Interviewer: The target is a GrpB family protein, with this sequence: MPLVQTKIIPTDTESGISLNNLKKEELGKLFPIIIKDYSDTWPDLYASEAKLLTDSFSHTEIVRIDHIGSTAIPGLKSKPTIDILLQITEQIDISKLKDIFTTLGYLINDHPENPAPHLTYVKGYTSQGFKGQAYHVHIRYGGDWDEIRFRDYLIRHEEIAKEYETLKLELAEKYPNDREAYTASKTEWIERINTLTRKQCNGAQRILDTLPV

The starting minibinder is: GEEEEKKEEQRELRFYHKDLLVELFDRMRKYAKQKGAEKLFESLEDGMRAELNRTLEEGLAQGKPTDEVEADILRVMRELVDSWKRQVKALQ

The predicted pose of the binder on its target:
């Protein structure tokens, strides 16, 4: 599955208004699509959150952690959401993981169609809208994930990154309050890149592996 | 349409080729350094790049399908790497 922003599955809030009780239109008004210029603070925000996350687990529980998504691509206009890919070992205690994310102030955003363990965590979403920096943490077991190849491809190819930026700006104008439509409308473009990078990953690797890194 | 799709496939192949050559020649340069063969690599590098670039451009100019051009690039790449390693070994 490509990087797809899923529905927010919020827990109860201090305001007494559950985000679970809001309709799509109400959620869209609370959390509008706003595209911002690239910010040099985004790498620092990632680094700080990544440290908080990795300090909460033992080294034997974490395979790797990556800044992914549009904020990981220097110079690219995007929603100011810090997307994090946290790869865990299969031996991790999922119940412990859930407790840690709750303690760190995250809301669970389960989506059974995402890869196992089907967990995404979000922070910065409240019954009053965005508060502070928005983070999405995508939980995966160790693997060869499209999101990393997608990030790296767009970093290497500025022309392609600019095409993606143009698409996102057009979609944000068309769907400013419909996060589901915004996300769905860019999926075909993202999947074309993912198909391309999967093909490239397989083609030359046997030859390259005979040479030092 | 069909013409636009073909142009997009060719553009994607050109990006693939660029990425491949960067990685390949970086690794070949590291191999040369490890074996004390930097001067040999410097003497061969331009020719190897030219052959890989020619394979791409001639294939596209001849109207070959992009998957066939890609296969030709990988075949030439394998031949170049094998030949280069033999030359380095003979230098030892």
């Amino acid at each position: 599955m490509p990087l797809v922003q899923t529905k927010i599955i919020p827990t109860d809030t201090e305001s007494g208004i559950s985000l679970n009780n809001l309709k799509k239109e109400e959620l869209g008004k609370l959390f509008p699509i706003i595209i911002k210029d690239y910010s040099d603070t985004w790498p620092d925000l990632y680094a700080s959150e990544a440290k908080l996350l990795t300090d909460s687990f033992s080294h034997t529980e974490i395979v790797r952690i990556d800044h992914i998504g549009s904020t990981a691509i220097p110079g690219l206009k995007s929603k100011p959401t810090i997307d994090i890919l946290l790869q865990i070992t299969e031996q991790i205690d999922i119940s412990k993981l859930k407790d840690i994310f709750t303690t760190l102030g995250y809301l669970i955003n389960d989506h059974p169609e995402n890869p196992a363990p089907h967990l995404t965590y979000v922070k910065g979403y409240t019954s009053q809208g965005f508060k502070g920096q928005a983070y999405h943490v995508h939980i995966r077991y160790g693997g060869d994930w499209d999101e990393i190849r997608f990030r790296d491809y767009l970093i290497r190819h500025e022309e392609i990154a600019k095409e993606y930026e143009t698409l996102k700006l057009e979609l944000a104008e068309k769907y400013p309050n419909d996060r589901e439509a915004y996300t769905a409308s860019k999926t075909e473009w993202i999947e074309r890149i993912n198909t391309l990078t999967r093909k490239q990953c397989n083609g030359a690797q046997r030859i390259l592996d005979t040479l030092p890194v | 349409g069909e013409e636009e799709e073909k142009k997009e496939e060719q553009r994607e192949l050109r990006f693939y080729h660029k990425d491949l050559l960067v990685e390949l020649f970086d690794r070949m340069r590291k191999y040369a350094k490890q074996k004390g063969a930097e001067k040999l690599f410097e003497s061969l590098e331009d020719g190897m790049r030219a052959e890989l670039n020619r394979t791409l451009e001639e294939g596209l100019a001849q109207g070959k399908p992009t998957d066939e051009v890609e296969a030709d690039i990988l075949r030439v790449m394998r031949e170049l790497v094998d030949s280069w390693k033999r030359q380095v070994k003979a230098l030892q």

Designer: Every structure and outcome here is computed rather than measured, so any effect on binding is presumably a reasonable guess and no more.

Interviewer: The first candidate carries the replacement F15L. What does it do?

Designer: Phe15, on the binder's first helix, rests against the target's His157, Glu159 and Ile160. With leucine there, the candidate ranks higher and becomes the best design so far. Leu15 still meets His157 and Ile160, which suggests that a smaller, nonaromatic side chain fits this patch more comfortably than a rigid ring.

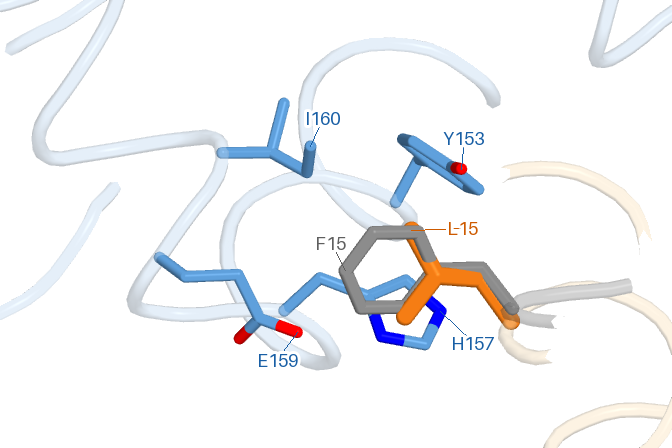
F15L is shown with the old side chain in gray, the new one in orange, and the target's Tyr153, His157, Glu159 and Ile160 in blue. Here and below, any dashes link polar atoms that lie close in one sampled model; a bond that most other predictions lack is treated as absent in the text.

Interviewer: What about adding E23L+L24F?

Designer: The binder's Glu23 and Leu24, further along the first helix, both lean on the target's Leu208. The ranking hardly moves, so neither replacement is kept. Leu23 only grazes the target's Ala204, Gln205 and Leu208, while Phe24 reaches Leu208 and Leu211. The binder also shifts, gaining contacts with the target's Tyr153, His157 and Ala204 but losing Leu196 and its salt bridges to Arg192. The gains and losses may simply cancel.

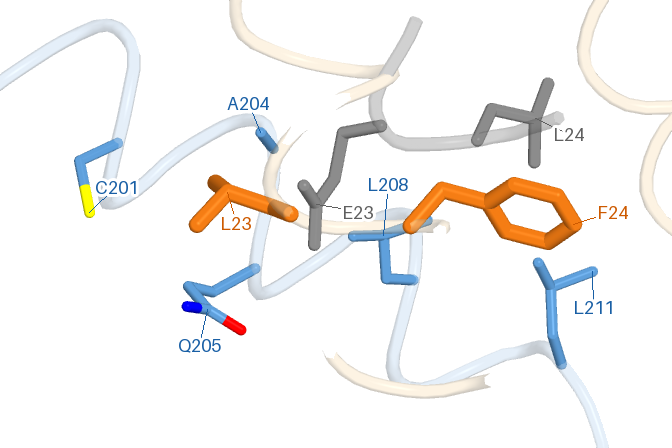
E23L+L24F is shown with the target's Cys201, Ala204, Gln205, Leu208 and Leu211.

Interviewer: How does R11K+L74Y fare?

Designer: Arg11, on the binder's first helix, forms a salt bridge with the target's Glu163. Leu74, on its third helix, lies against the target's Gly203 and Ala204. This pair ranks lower and is dropped. Lys11 bridges to both Glu159 and Glu163, and Tyr74 keeps leucine's partners, so the contacts don't explain the decline. Tyrosine may be too bulky so close to the target's helix, but either replacement could be responsible.

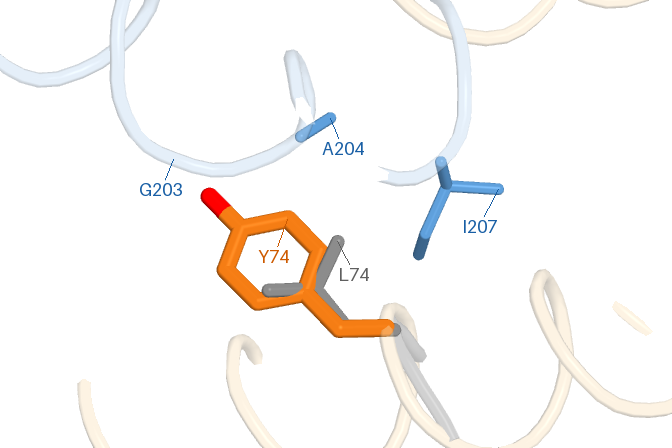
L74Y is shown beside the target's Gly203, Ala204 and Ile207.

Interviewer: And L15I+Y16F?

Designer: The binder's Leu15 touches the target's His157 and Ile160, and its neighbor Tyr16 sits on the target's Gln200. The candidate ranks below the best design so far, which stays as it is. Both new residues keep those partners, with Ile15 adding the target's Tyr153 and Phe16 adding its Ala204. Isoleucine branches right beside the backbone and suits a helix less well than leucine, which could outweigh the extra contacts, though this pair can't separate the two effects.

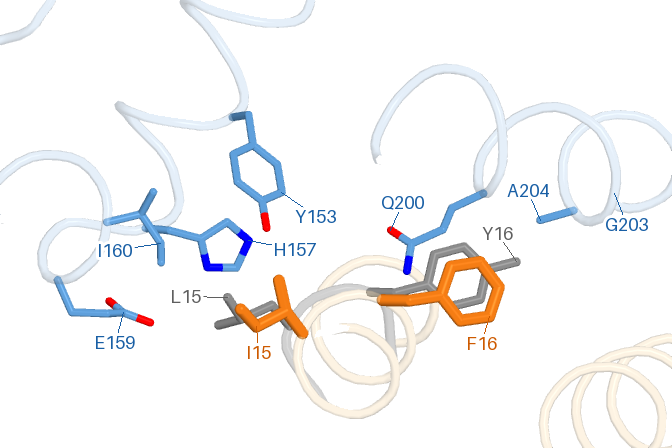
L15I+Y16F is shown among the target's Tyr153, His157, Glu159, Ile160, Gln200, Gly203 and Ala204.

Interviewer: What happens with L15Y?

Designer: Again the starting point is the binder's Leu15 against the target's His157 and Ile160. Tyrosine ranks lower, so leucine stays. Tyr15 holds both contacts and adds a hydrogen bond to the target's Glu159. Both aromatic residues have now trailed leucine here, so a ring probably fits poorly, and a hydrogen bond that competes with water may offer little in return.

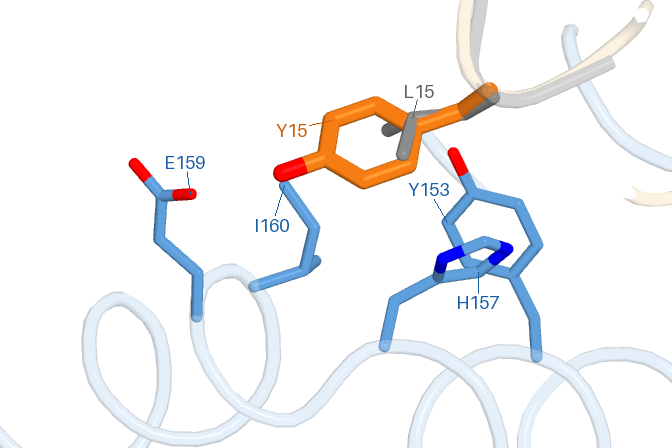
L15Y is shown with the target's Tyr153, His157, Glu159 and Ile160.

Interviewer: Next door, what does Y16I do?

Designer: It removes the binder ring that lies on the target's Gln200. The candidate ranks about level and isn't carried forward. Ile16 touches the target's Lys199 instead. Elsewhere, the binder's Glu12 gains a salt bridge to that lysine, and its Lys18 and Leu20 meet the target's His157 and Ala204, respectively. These contacts may make up for the missing ring.

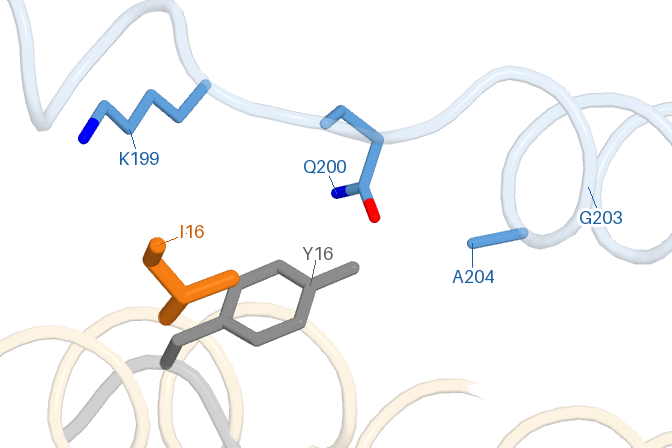
Y16I is shown near the target's Lys199, Gln200, Gly203 and Ala204.

Interviewer: How about Y16F+E23M?

Designer: Beforehand, the binder's Tyr16 contacts the target's Gln200, and its Glu23 contacts the target's Leu208. Together these replacements rank higher, and both join F15L in the best design so far. Phe16 stays on Gln200, and Met23 brushes the target's Ala204 and Leu208. The binder's Leu74 picks up the target's Ile207, while its Arg27 and Lys30 let go of the target's Pro212, and Lys30 loses a hydrogen bond to the Val213 backbone. Shedding a hydroxyl and a charge plausibly suits this largely nonpolar face of the target, but neither replacement can take the credit alone.

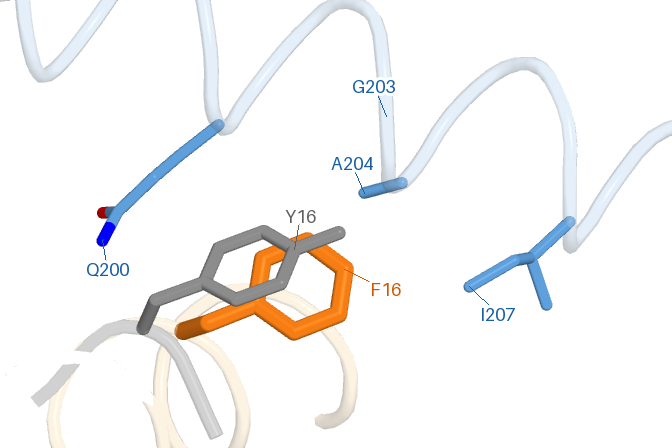
Y16F is shown with the target's Gln200, Gly203, Ala204 and Ile207.

Interviewer: What comes of V22G+L74V?

Designer: Val22, on the binder's first helix, has no lasting contact with the target, while Leu74 rests on the target's Ile207. The result ranks higher, so both replacements are kept. Gly22 likewise has no steady partner, Val74 stays on Ile207, and the binder's Glu12 gains a backbone hydrogen bond to the target's Gln200. A shorter side chain at 74 might let the helices settle closer. Glycine usually destabilizes a helix, however, and its contribution is unclear.

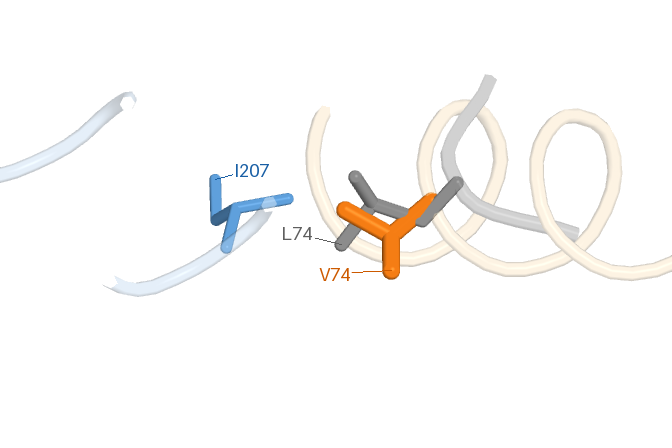
L74V is shown beside the target's Ile207.

Interviewer: Where does L15F+M77E land?

Designer: The binder's Leu15 now touches the target's His157, Glu159 and Ile160, and Met77, on the third helix, just reaches the target's Leu211. This candidate ranks far lower and is set aside. Phe15 contacts His157 and Ile160, and Glu77 forms a salt bridge with the target's Arg206. The binder shifts and gains other salt bridges, but its Glu8 comes near the target's like-charged Glu163. Its Phe16 also leaves the target's Gly203 and Ala204, and the backbone hydrogen bond to Gln200 disappears. Phenylalanine has already trailed leucine at 15, and the new charge may add to the cost by drawing the binder out of position.

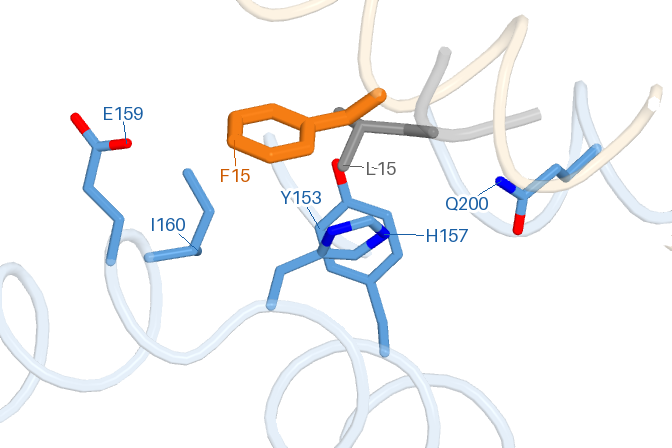
L15F is shown with the target's Tyr153, His157, Glu159, Ile160 and Gln200.

Interviewer: What does D19E change?

Designer: Asp19, on the binder's first helix, makes a salt bridge with the target's Arg156 and lies against His157, forming a hydrogen bond with it. Glutamate ranks about the same, so aspartate remains. Glu19 preserves those interactions and also touches the target's Tyr153, while the binder's backbone hydrogen bond to Gln200 is lost. The site seems to accept either length of acidic side chain.

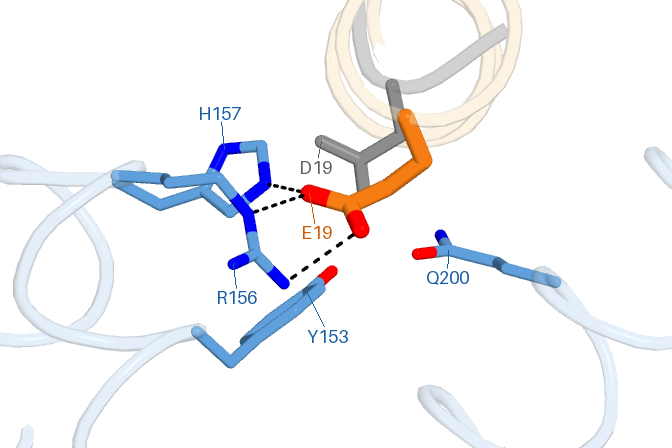
D19E is shown with the target's Tyr153, Arg156, His157 and Gln200.

Interviewer: And D19R?

Designer: This replaces the same binder aspartate, the partner of the target's Arg156 and His157. The candidate ranks much lower and is discarded. The prediction gives no reliable placement for the binder, so I can't describe new contacts. The likely reason is that reversing the charge removes a salt bridge and puts a positive group near Arg156.

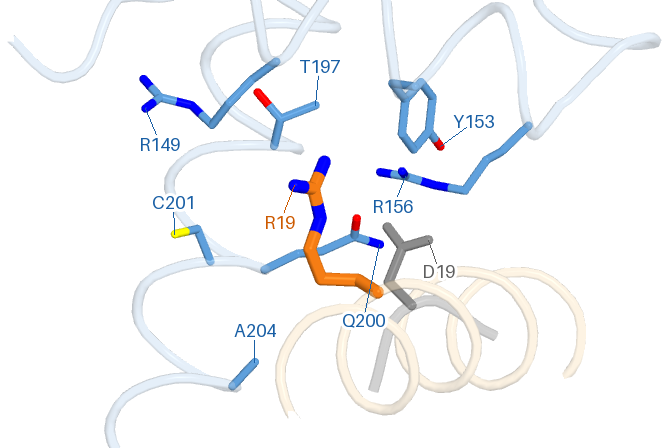
D19R is shown with the target's Arg149, Tyr153, Arg156, Thr197, Gln200, Cys201 and Ala204.

Interviewer: How does D19Y+V74M compare?

Designer: The binder starts with Asp19 engaging the target's Arg156 and His157, and Val74 on the target's Ile207. The pair ranks far below the best design so far, and neither replacement is kept. Tyr19 lies against the target's Gln200 and Cys201 instead, while Met74 stays on Ile207. The binder's Lys18 also loses its hydrogen bond to the Arg156 backbone. Losing the acid is probably the main cause, given the other results at 19, although methionine may contribute.

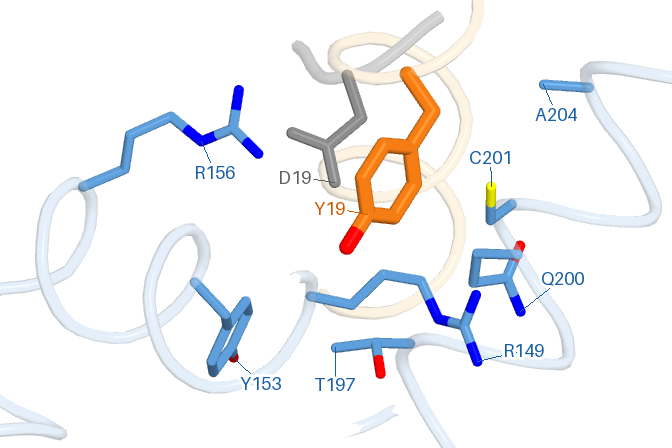
D19Y is shown among the target's Arg149, Tyr153, Arg156, Thr197, Gln200, Cys201 and Ala204.

Interviewer: What about E45K?

Designer: Glu45 is on the binder's second helix and has no consistent partner on the target. The ranking is essentially unchanged, and glutamate stays. Lys45 finds no partner either, so the charge presumably matters little this far from the interface.

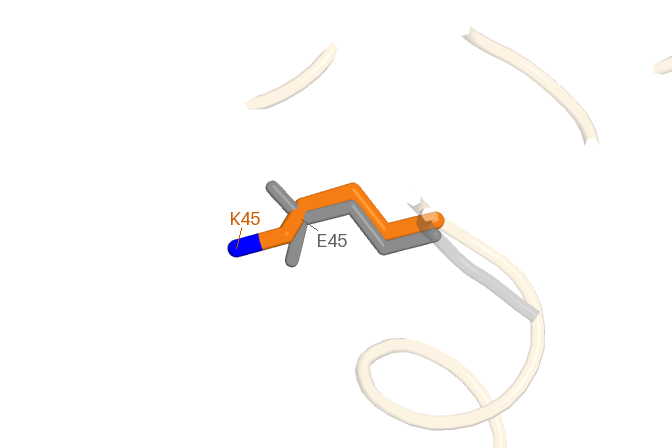
E45K is shown with no target residue close enough to draw.

Interviewer: What does L15I do by itself?

Designer: The binder's Leu15 sits against the target's His157, Glu159 and Ile160. Isoleucine ranks lower and isn't adopted. Ile15 trades Glu159 for the target's Tyr153, and the binder's Glu12 loses its backbone hydrogen bond to Gln200. The two side chains are the same size, so shape or helix preference is the likely cause. This replacement could also account for the earlier decline with L15I+Y16F.

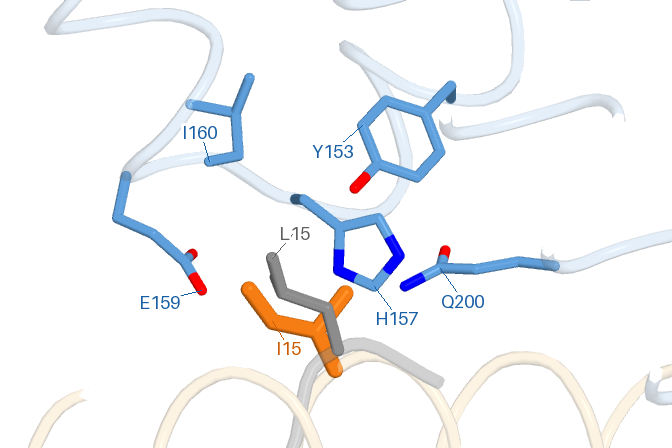
L15I is shown with the target's Tyr153, His157, Glu159, Ile160 and Gln200.

Interviewer: And E12V?

Designer: Glu12, on the binder's first helix, touches the target's Leu196 and has that backbone hydrogen bond to Gln200. The two versions rank about equally, so glutamate is retained. Val12 loses the Leu196 contact but keeps the hydrogen bond, which suggests that this side chain contributes little.

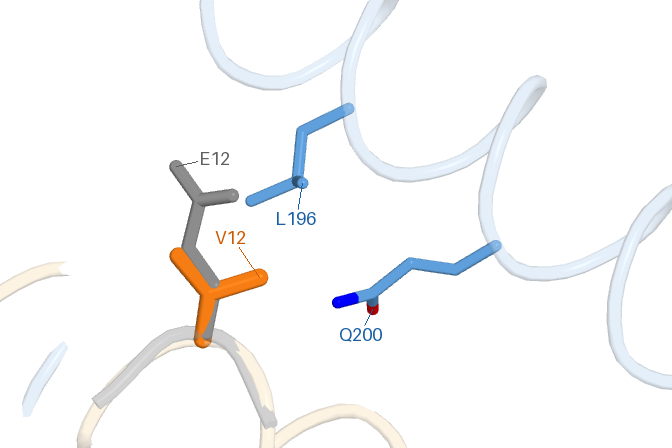
E12V is shown beside the target's Leu196 and Gln200.

Interviewer: Which design is best overall?

Designer: The one carrying F15L+Y16F+V22G+E23M+L74V. It ranks far higher than the start, and its interface is predicted with confidence. Its sequence is: GEEEEKKEEQRELRLFHKDLLGMLFDRMRKYAKQKGAEKLFESLEDGMRAELNRTLEEGLAQGKPTDEVEADIVRVMRELVDSWKRQVKALQ

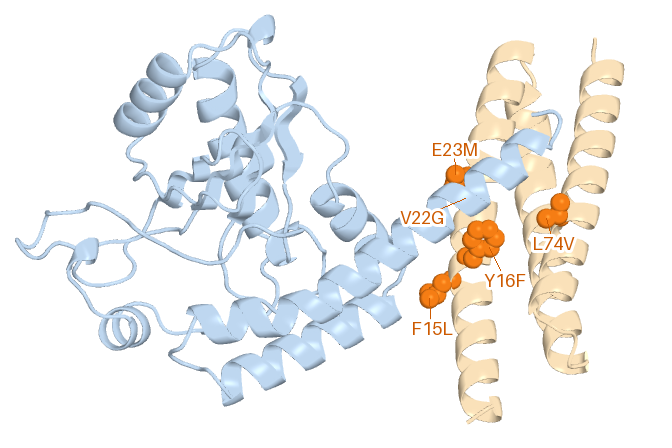
The final complex is shown with the target in pale blue, the binder in pale orange, and the side chains that differ from the start as orange spheres.

Interviewer: So what does this target want from a binder?

Designer: The predictions favor a first helix that combines a charged anchor with nonpolar packing. The clearest preferences are an acid at binder position 19, facing the target's Arg156 and His157, and leucine at 15, against His157, Glu159 and Ile160. The binder's Phe16, Leu20, Met23 and Leu24 cover the target's helix from Gln200 to Leu208, and its Arg11 and Arg27 pair with the target's Glu163 and Asp209. On the binder's third helix, a compact Val74 meets the target's Ile207, while Arg78, Val81 and Lys85 hold the target's tail from Thr210 to Val213. Those roles are less certain, since these residues either arrive in pairs or are never replaced alone.

The predictions disfavor an aromatic ring or isoleucine at 15 and, most strongly, giving up the acid at 19. Tyrosine or methionine at 74 and an acid at 77 also call for caution, though each appears only alongside another replacement. Overall, they favor side chains of fitting shape and charge over ones that merely add contacts.